Q: What is the target, and where is the binding site?

A: It is a DUF1190 domain-containing protein from Pseudomonadota. The site spans several strands and their neighbouring loops. All structures and outcomes here are computed predictions, with no binding measurements behind them.

Q: The target sequence is: MKLMKFLVGMPAAFLVLGSGGANAGEEAGAIVCINDKWDEKELEKGHKLVDYAGRCVDVPDDQAASKSSEECVGKYEYMPDQSYKGSGTCVITFMGDKTGDKLNSAWQEGSDLKAFPYQYTGGTGKYKGAKGGGTYFYENLTDTLSGGRFKGKLELSD

The starting minibinder, 81 residues long, is: MAKKKVSKESKAKFEAFRENGLIALNNLLKDVKNKKVRKLLKKAIKLLKTMDVDDLDKLGDEGGKVIDKVMKAIKEEAKAK

Predicted complex (target, then binder):
């Protein structure tokens, strides 16, 4: 019982939040994605618009944090000088969360960014009003497979 | 994700992906209960440990299968009864 005092004075609320789904707080981990759709339309030489769809698995470094899957869509624009910008959204499902609640995110990429930002944009149930975000990066390994890391923070509403 | 082609410079990026991927797959294996998905994860770990950058088509094929099954397992474990 004296050892339990290190739990920062919120043991019951923290324990309840740890039973399933995501917990509020800092996050970092691996992300691995596959492209399901990469539909290019060339408007002019070197100027391309792309409709993207993909799926990702998120694996936090913290073993106690829930793994999740993402279903993502987005749009990219490539310019003749090979510069590009892209943006989109994902719907996130957490392993072991039997509520069926979903977390939403938005993301932006581009050749002018060293790290790609993402933001949480609410969701359903416990994720209604969810905020926060962070950065991620990817390495494309094949035309369809990529992997990288994310680091950020999830804020849940009360 | 932006689409990029693999190059010689990408060999260093592949090794970073391998290291990150092995950490992620081993962590995921600790939590996944479905026997078929666990078998696929073990196969993916072995492939990622032993593959050469010249075998990327094989990784693309097997990686797609693993991600598909893992996502389905995550969704199944997330469903309410």
């Amino acid at each position: 019982m004296k050892l339990m005092k290190f739990l920062v004075g919120m043991p019951a609320a923290f324990l309840v939040l740890g039973s399933g789904g995501a917990n509020a707080g800092e996050e970092a981990g691996a992300i691995v994605c596959i492209n399901d759709k990469w539909d290019e339309k060339e408007l002019e030489k070197g100027h391309k618009l792309v409709d993207y769809a993909g799926r990702c698995v998120d694996v936090p470094d913290d073993q106690a944090a829930s793994k999740s899957s993402e279903e993502c869509v987005g749009k990219y624009e490539y310019m003749p000088d090979q510069s590009y910008k892209g943006s989109g959204t994902c719907v996130i499902t957490f392993m072991g969360d039997k509520t069926g609640d979903k977390l939403n995110s938005a993301w932006q990429e581009g050749s002018d960014l060293k790290a790609f930002p993402y933001q949480y944009t609410g969701g359903t149930g416990k994720y209604k009003g969810a905020k926060g975000g962070g950065t991620y990066f990817y390495e494309n390994l094949t035309d369809t497979l990529s992997g990288g890391r994310f680091k950020g923070k999830l804020e849940l509403s009360d | 994700m932006a689409k990029k082609k693999v190059s010689k410079e990408s060999k260093a990026k592949f090794e970073a992906f391998r290291e990150n991927g092995l950490i992620a797959l081993n962590n995921l294996l600790k939590d996944v209960k479905n026997k078929k998905v666990r078998k696929l994860l073990k196969k993916a770990i072995k492939l990622l440990k032993t593959m050469d950058v010249d075998d990327l088509d094989k990784l693309g094929d097997e990686g797609g299968k693993v991600i598909d099954k893992v996502m389905k397992a995550i969704k199944e474990e997330a469903k309410a009864k």

Each candidate is compared with the template, the best design so far. The starting binder has no reliable pose, so its Phe17 has no known contacts. Would Phe17→Leu be preferred?

A: No, the template is predicted to bind better. Neither design docks convincingly, so the comparison is uncertain and contacts cannot explain it.

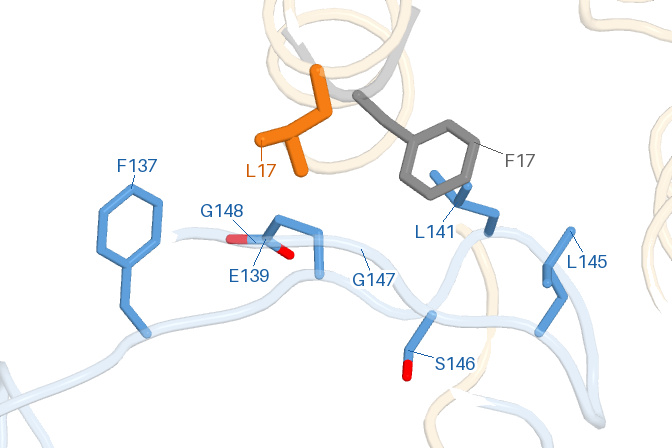
Phe17→Leu, with the old side chain gray, the new one orange, and target residues, including Leu141 and Leu145, blue. In every panel, a dashed line is a polar contact in that particular model; the discussion ignores those that don't recur across predictions.

Q: Is the binder worse after Ser10→Leu + Asn27→Leu, both in helix 1 and likewise without known contacts?

A: No, it is predicted to bind better, and this becomes the template. A defined pose appears, with Leu27 against target Val59, Asp61 and Gln63, while Leu10 makes no lasting contact. Nonpolar packing at position 27 is a plausible cause, but the replacements come together, so neither can take sole credit.

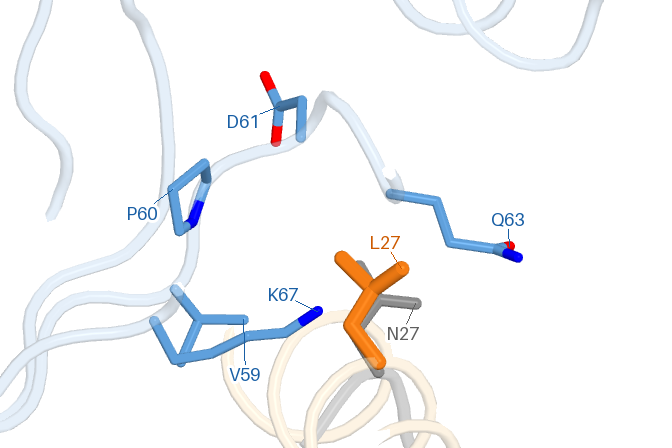
Asn27→Leu near target Val59, Asp61 and Gln63.

Q: The binder's neighbouring Leu28 rests on target Val57, Val59 and Lys67. Is Leu28→Gln a downgrade?

A: Yes, a large predicted downgrade, leaving no reliable pose. A polar amide probably suits the two valines much less than leucine does.

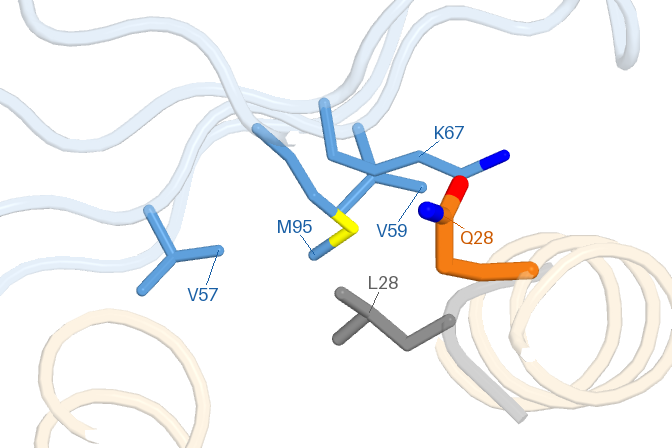
Leu28→Gln overlaid on the template's pose, near target Val57, Val59 and Lys67.

Q: Glu77, in binder helix 3, lies against target Met95. What's the verdict on Glu77→Met?

A: Unfavourable, with much weaker predicted binding. The pose becomes uncertain. Pairing two methionines looks reasonable, and the old contact does not explain the loss.

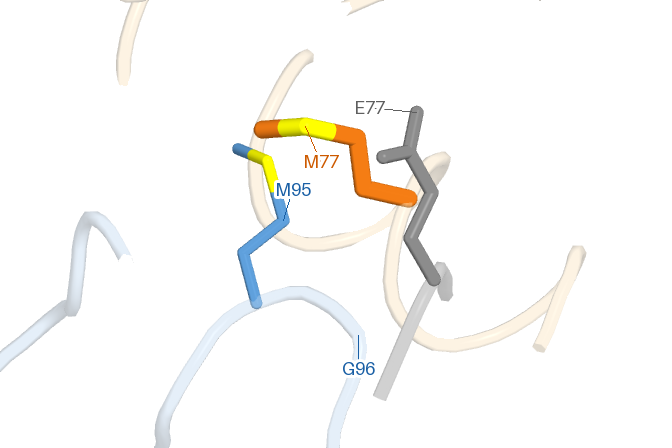
Glu77→Met overlaid on the template's pose, near target Met95 and Gly96.

Q: Asn20, in binder helix 1, hydrogen-bonds to target Arg149 and the Gly148 backbone. Would Asn20→Tyr be preferred?

A: No, the template is expected to bind far better. The candidate cannot be placed confidently, probably because a bulky ring cannot reproduce the short amide's bonding geometry.

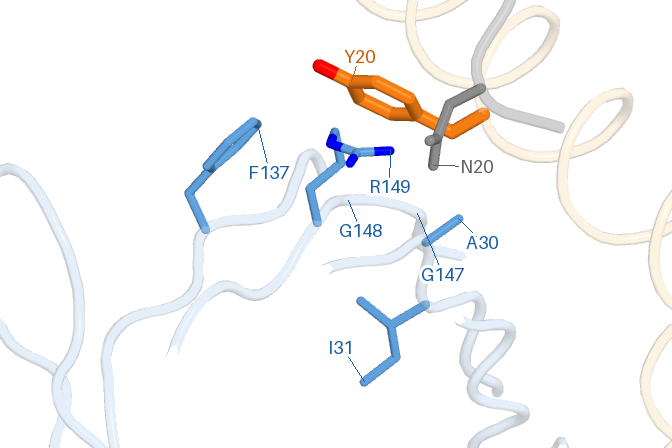
Asn20→Tyr near target Gly148 and Arg149.

Q: Binder Leu27 touches target Val59, Asp61 and Gln63. Is binding worse after Leu27→Val?

A: Yes, far worse in the prediction, and the defined pose disappears. Valine is also nonpolar, but it may be too short to reach, and it favours helices less.

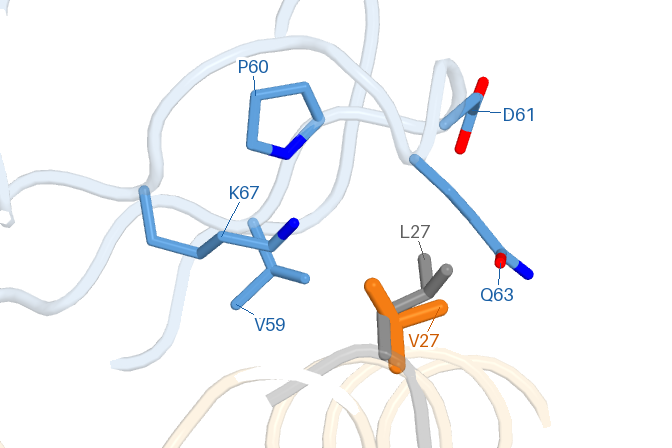
Leu27→Val near target Val59, Asp61 and Gln63.

Q: Met71, in binder helix 3, sits against target Arg55, Val57 and Ser69. Should Met71→Asp be considered a downgrade?

A: No, it is a large predicted upgrade and the new template. Asp71 forms a salt bridge with target Arg55 and a hydrogen bond with Ser69. These apparently outweigh both the lost nonpolar packing and the nearby negative charge of target Glu71.

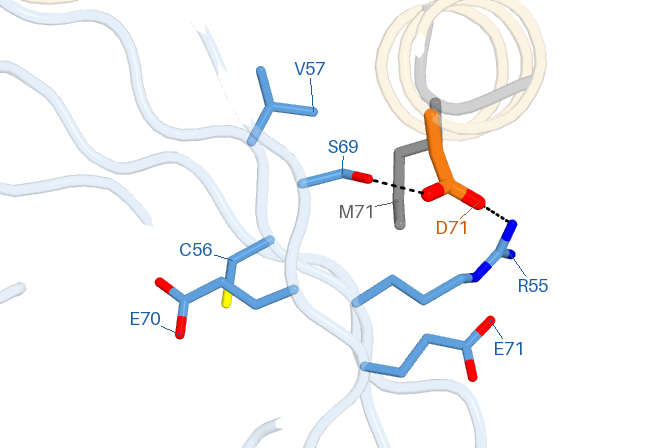
Met71→Asp near target Arg55, Ser69 and Glu71.

Q: The binder's terminal Lys81 has no lasting target contact. What's the verdict on Lys81→Gln?

A: Neutral. Predicted binding is about the same, so the template stays. Glutamine finds no steady partner either.

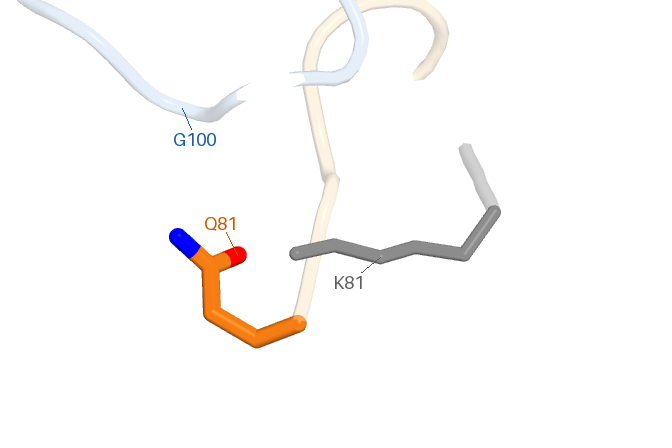
Lys81→Gln near target Gly100, with the template overlaid on the candidate's pose.

Q: Binder Leu27 now rests on target Val59 and Gln63. Would Leu27→Tyr be preferred?

A: No, modelled binding strongly favours the template. Tyrosine reaches target Val59, Asp61 and Gln63, so the contacts alone do not explain the drop. With valine also losing, the position seems to need leucine's size and shape.

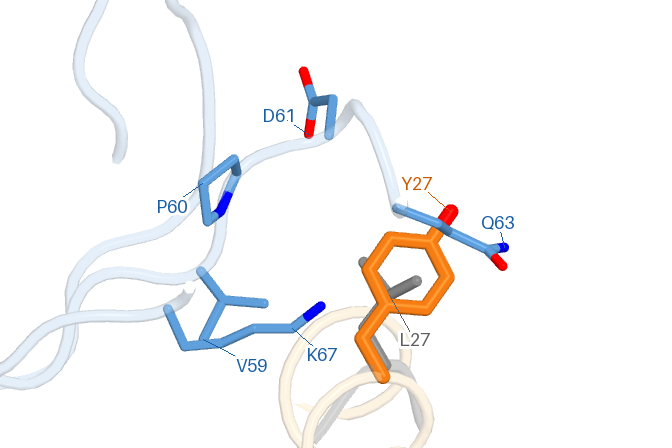
Leu27→Tyr near target Val59, Asp61 and Gln63.

Q: Binder Met1 grazes target Asp143, while Phe17 lies against target Val32, Leu141 and Gly147. Is the binder worse after Met1→Ser + Phe17→Val?

A: Yes, it is predicted to bind far worse. Ser1 has no steady contact, Val17 keeps only target Leu141, and some helix 3 packing shifts. Losing the ring's broad surface may be responsible, consistent with Phe17→Leu, though this pair does not isolate it.

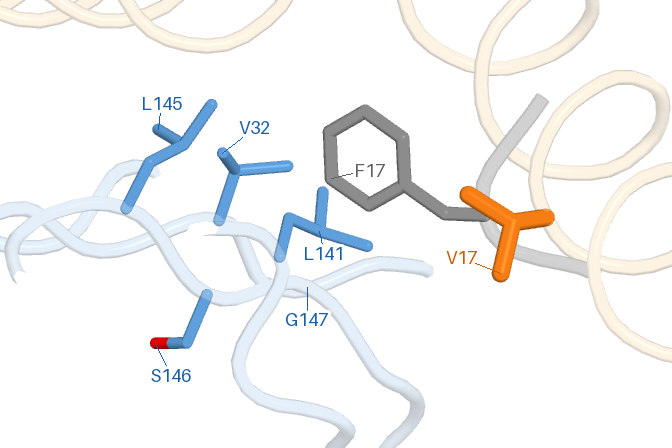
Phe17→Val near target Val32, Leu141 and Gly147.

Q: Lys13, in binder helix 1, forms a salt bridge with target Glu139. Is Lys13→Ala a downgrade?

A: Yes, a steep one in predicted binding, with no dependable pose. Alanine has neither the charge nor the reach, which suggests the bridge helps anchor the helix.

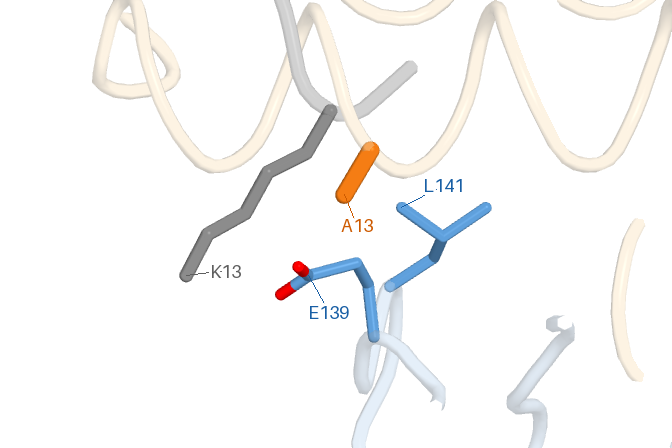
Lys13→Ala overlaid on the template's pose, near target Glu139 and Leu141.

Q: Asp68, in binder helix 3, makes a salt bridge with target Arg55. What's the verdict on Asp68→Asn?

A: Unfavourable, with weaker computed binding. Asparagine still hydrogen-bonds to that arginine and is similar in shape, so the missing charge is the likely cost.

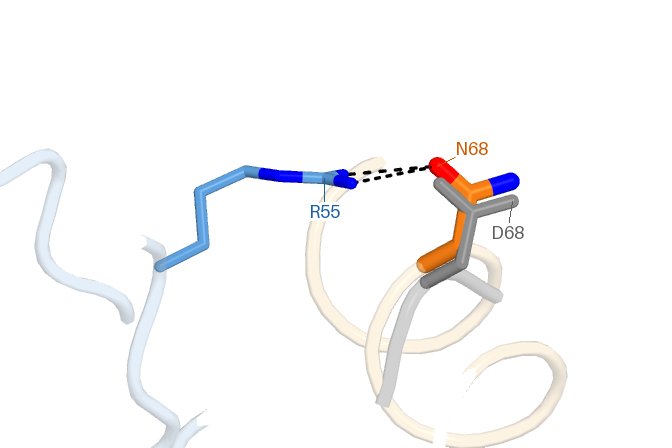
Asp68→Asn beside target Arg55.

Q: In binder helix 3, Gly63 brushes target Leu145, and Lys75 forms a salt bridge with target Glu71. Would Gly63→Leu + Lys75→Ser be preferred?

A: No, neither design is predicted to bind better, and the template stays. Leu63 settles against target Leu145, Ser75 hardly reaches target Glu71, and some contacts shift elsewhere. Added packing may offset the lost bridge, or both replacements may matter little.

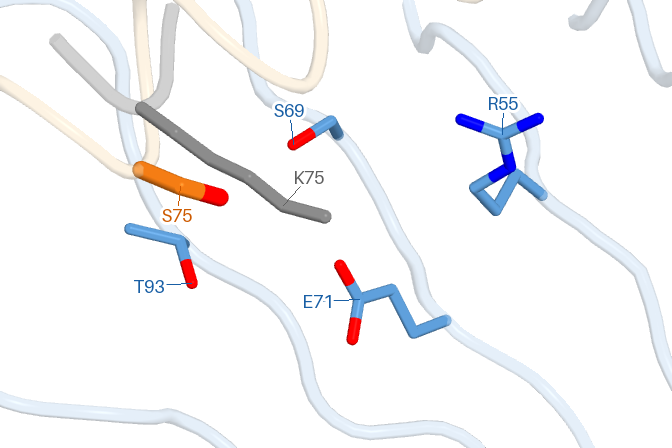
Lys75→Ser near target Ser69 and Glu71.

Q: Binder Asp31, in helix 1, and Lys75 form salt bridges with target Lys67 and Glu71, respectively. Is binding worse after Asp31→Trp + Lys75→Tyr?

A: Yes, it is expected to be far worse, and no clear pose emerges. Trading both charge pairs for bulky rings probably hurts, but each replacement's share is unknown.

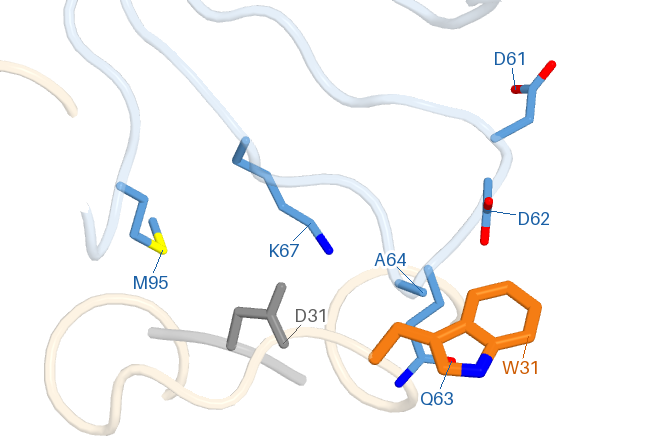
Asp31→Trp overlaid on the template's pose, near target Gln63 and Lys67.

Q: Gly60, in binder helix 3, only skims target Thr142 and Leu145. Should Gly60→Gln count as a downgrade?

A: No, it is a predicted upgrade and becomes the template. Gln60 hydrogen-bonds to target Thr142 and the Asp143 backbone, apparently spanning a gap to that loop. Binder Ile67 and Ile74 also gain packing against target Cys33 and Phe94, respectively.

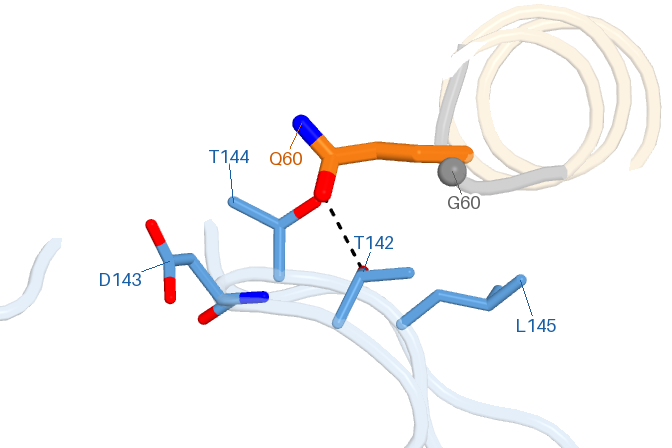
Gly60→Gln near target Thr142 and Asp143.

Q: Glu19, in binder helix 1, has no steady partner on the target. What's the verdict on Glu19→Lys?

A: Neutral, with predicted binding essentially unchanged, so it is not kept. Lysine also stays clear of the target, which probably explains why reversing the charge matters so little.

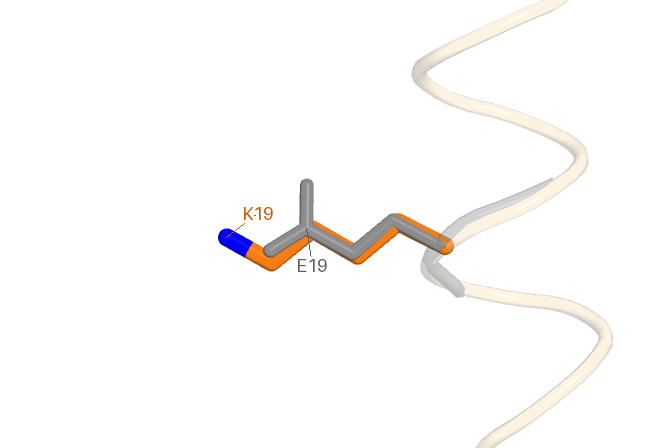
Glu19→Lys, with no target residue close enough to draw.

Q: Binder Lys81 still lacks a lasting contact. Would Lys81→Gln be preferred on this template?

A: No, the two are modelled as binding about equally, and lysine stays. Glutamine grazes target Lys98 and binder Phe17 picks up target Ser146, evidently to little effect.

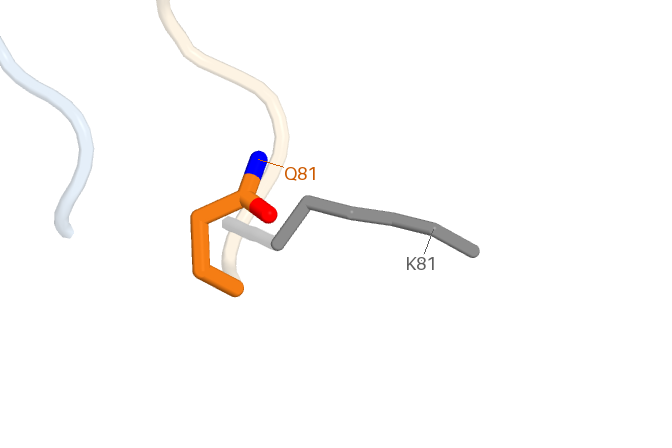
Lys81→Gln, with no target residue close enough to draw.

Q: Binder Gln60 hydrogen-bonds to target Thr142 and the Asp143 backbone. Is the binder worse after Gln60→Trp?

A: Yes, predicted binding is far worse, and the pose becomes unreliable. Since even glycine allows a pose here, the ring's bulk probably does harm beyond the lost hydrogen bonds.

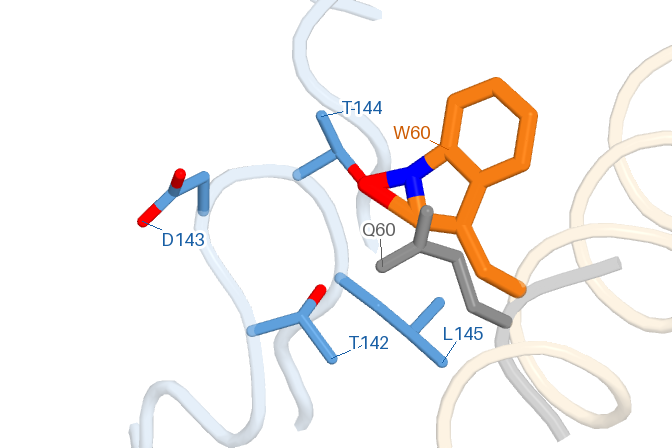
Gln60→Trp near target Thr142, Asp143 and Leu145.

Q: Which design comes out best overall?

A: The one carrying Ser10→Leu + Asn27→Leu + Gly60→Gln + Met71→Asp. It has a confidently modelled interface and is predicted to bind far better than the start. Its sequence is: MAKKKVSKELKAKFEAFRENGLIALNLLLKDVKNKKVRKLLKKAIKLLKTMDVDDLDKLQDEGGKVIDKVDKAIKEEAKAK

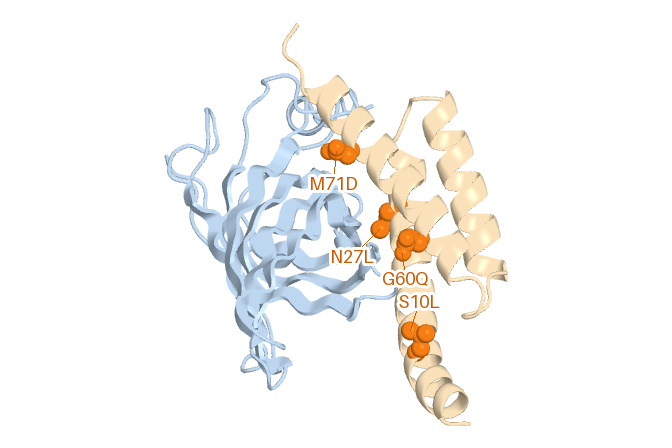
The final complex, with the target pale blue, the binder pale orange, and side chains that differ from the start as orange spheres.

Q: What does this target want from a binder?

A: The predictions favour two helices that combine closely fitted nonpolar packing with specific polar partners. Helix 1 does best with an aromatic ring at 17, against target Val32 and Leu141, and leucines at 27 and 28, around target Val59. It also favours a short amide at 20, for target Gly148 and Arg149, and a positive charge at 13, facing target Glu139.

Helix 3 benefits from carboxylates at 68 and 71, sharing target Arg55, and from glutamine at 60, reaching the target's Thr142 loop. Binder Glu77, which ends up hydrogen-bonded to the target's Gly96 backbone, appears worth keeping. Binder Ile67 and Ile74 add packing, and Asp31 and Lys75 add salt bridges, though none of these is varied alone.

The predictions argue against shrinking the nonpolar contacts, making position 28 polar, removing the charge at 13, 68 or 77, or placing large rings at 20, 27 or 60. Binder positions 19 and 81 appear tolerant, with no predicted gain from the replacements tried.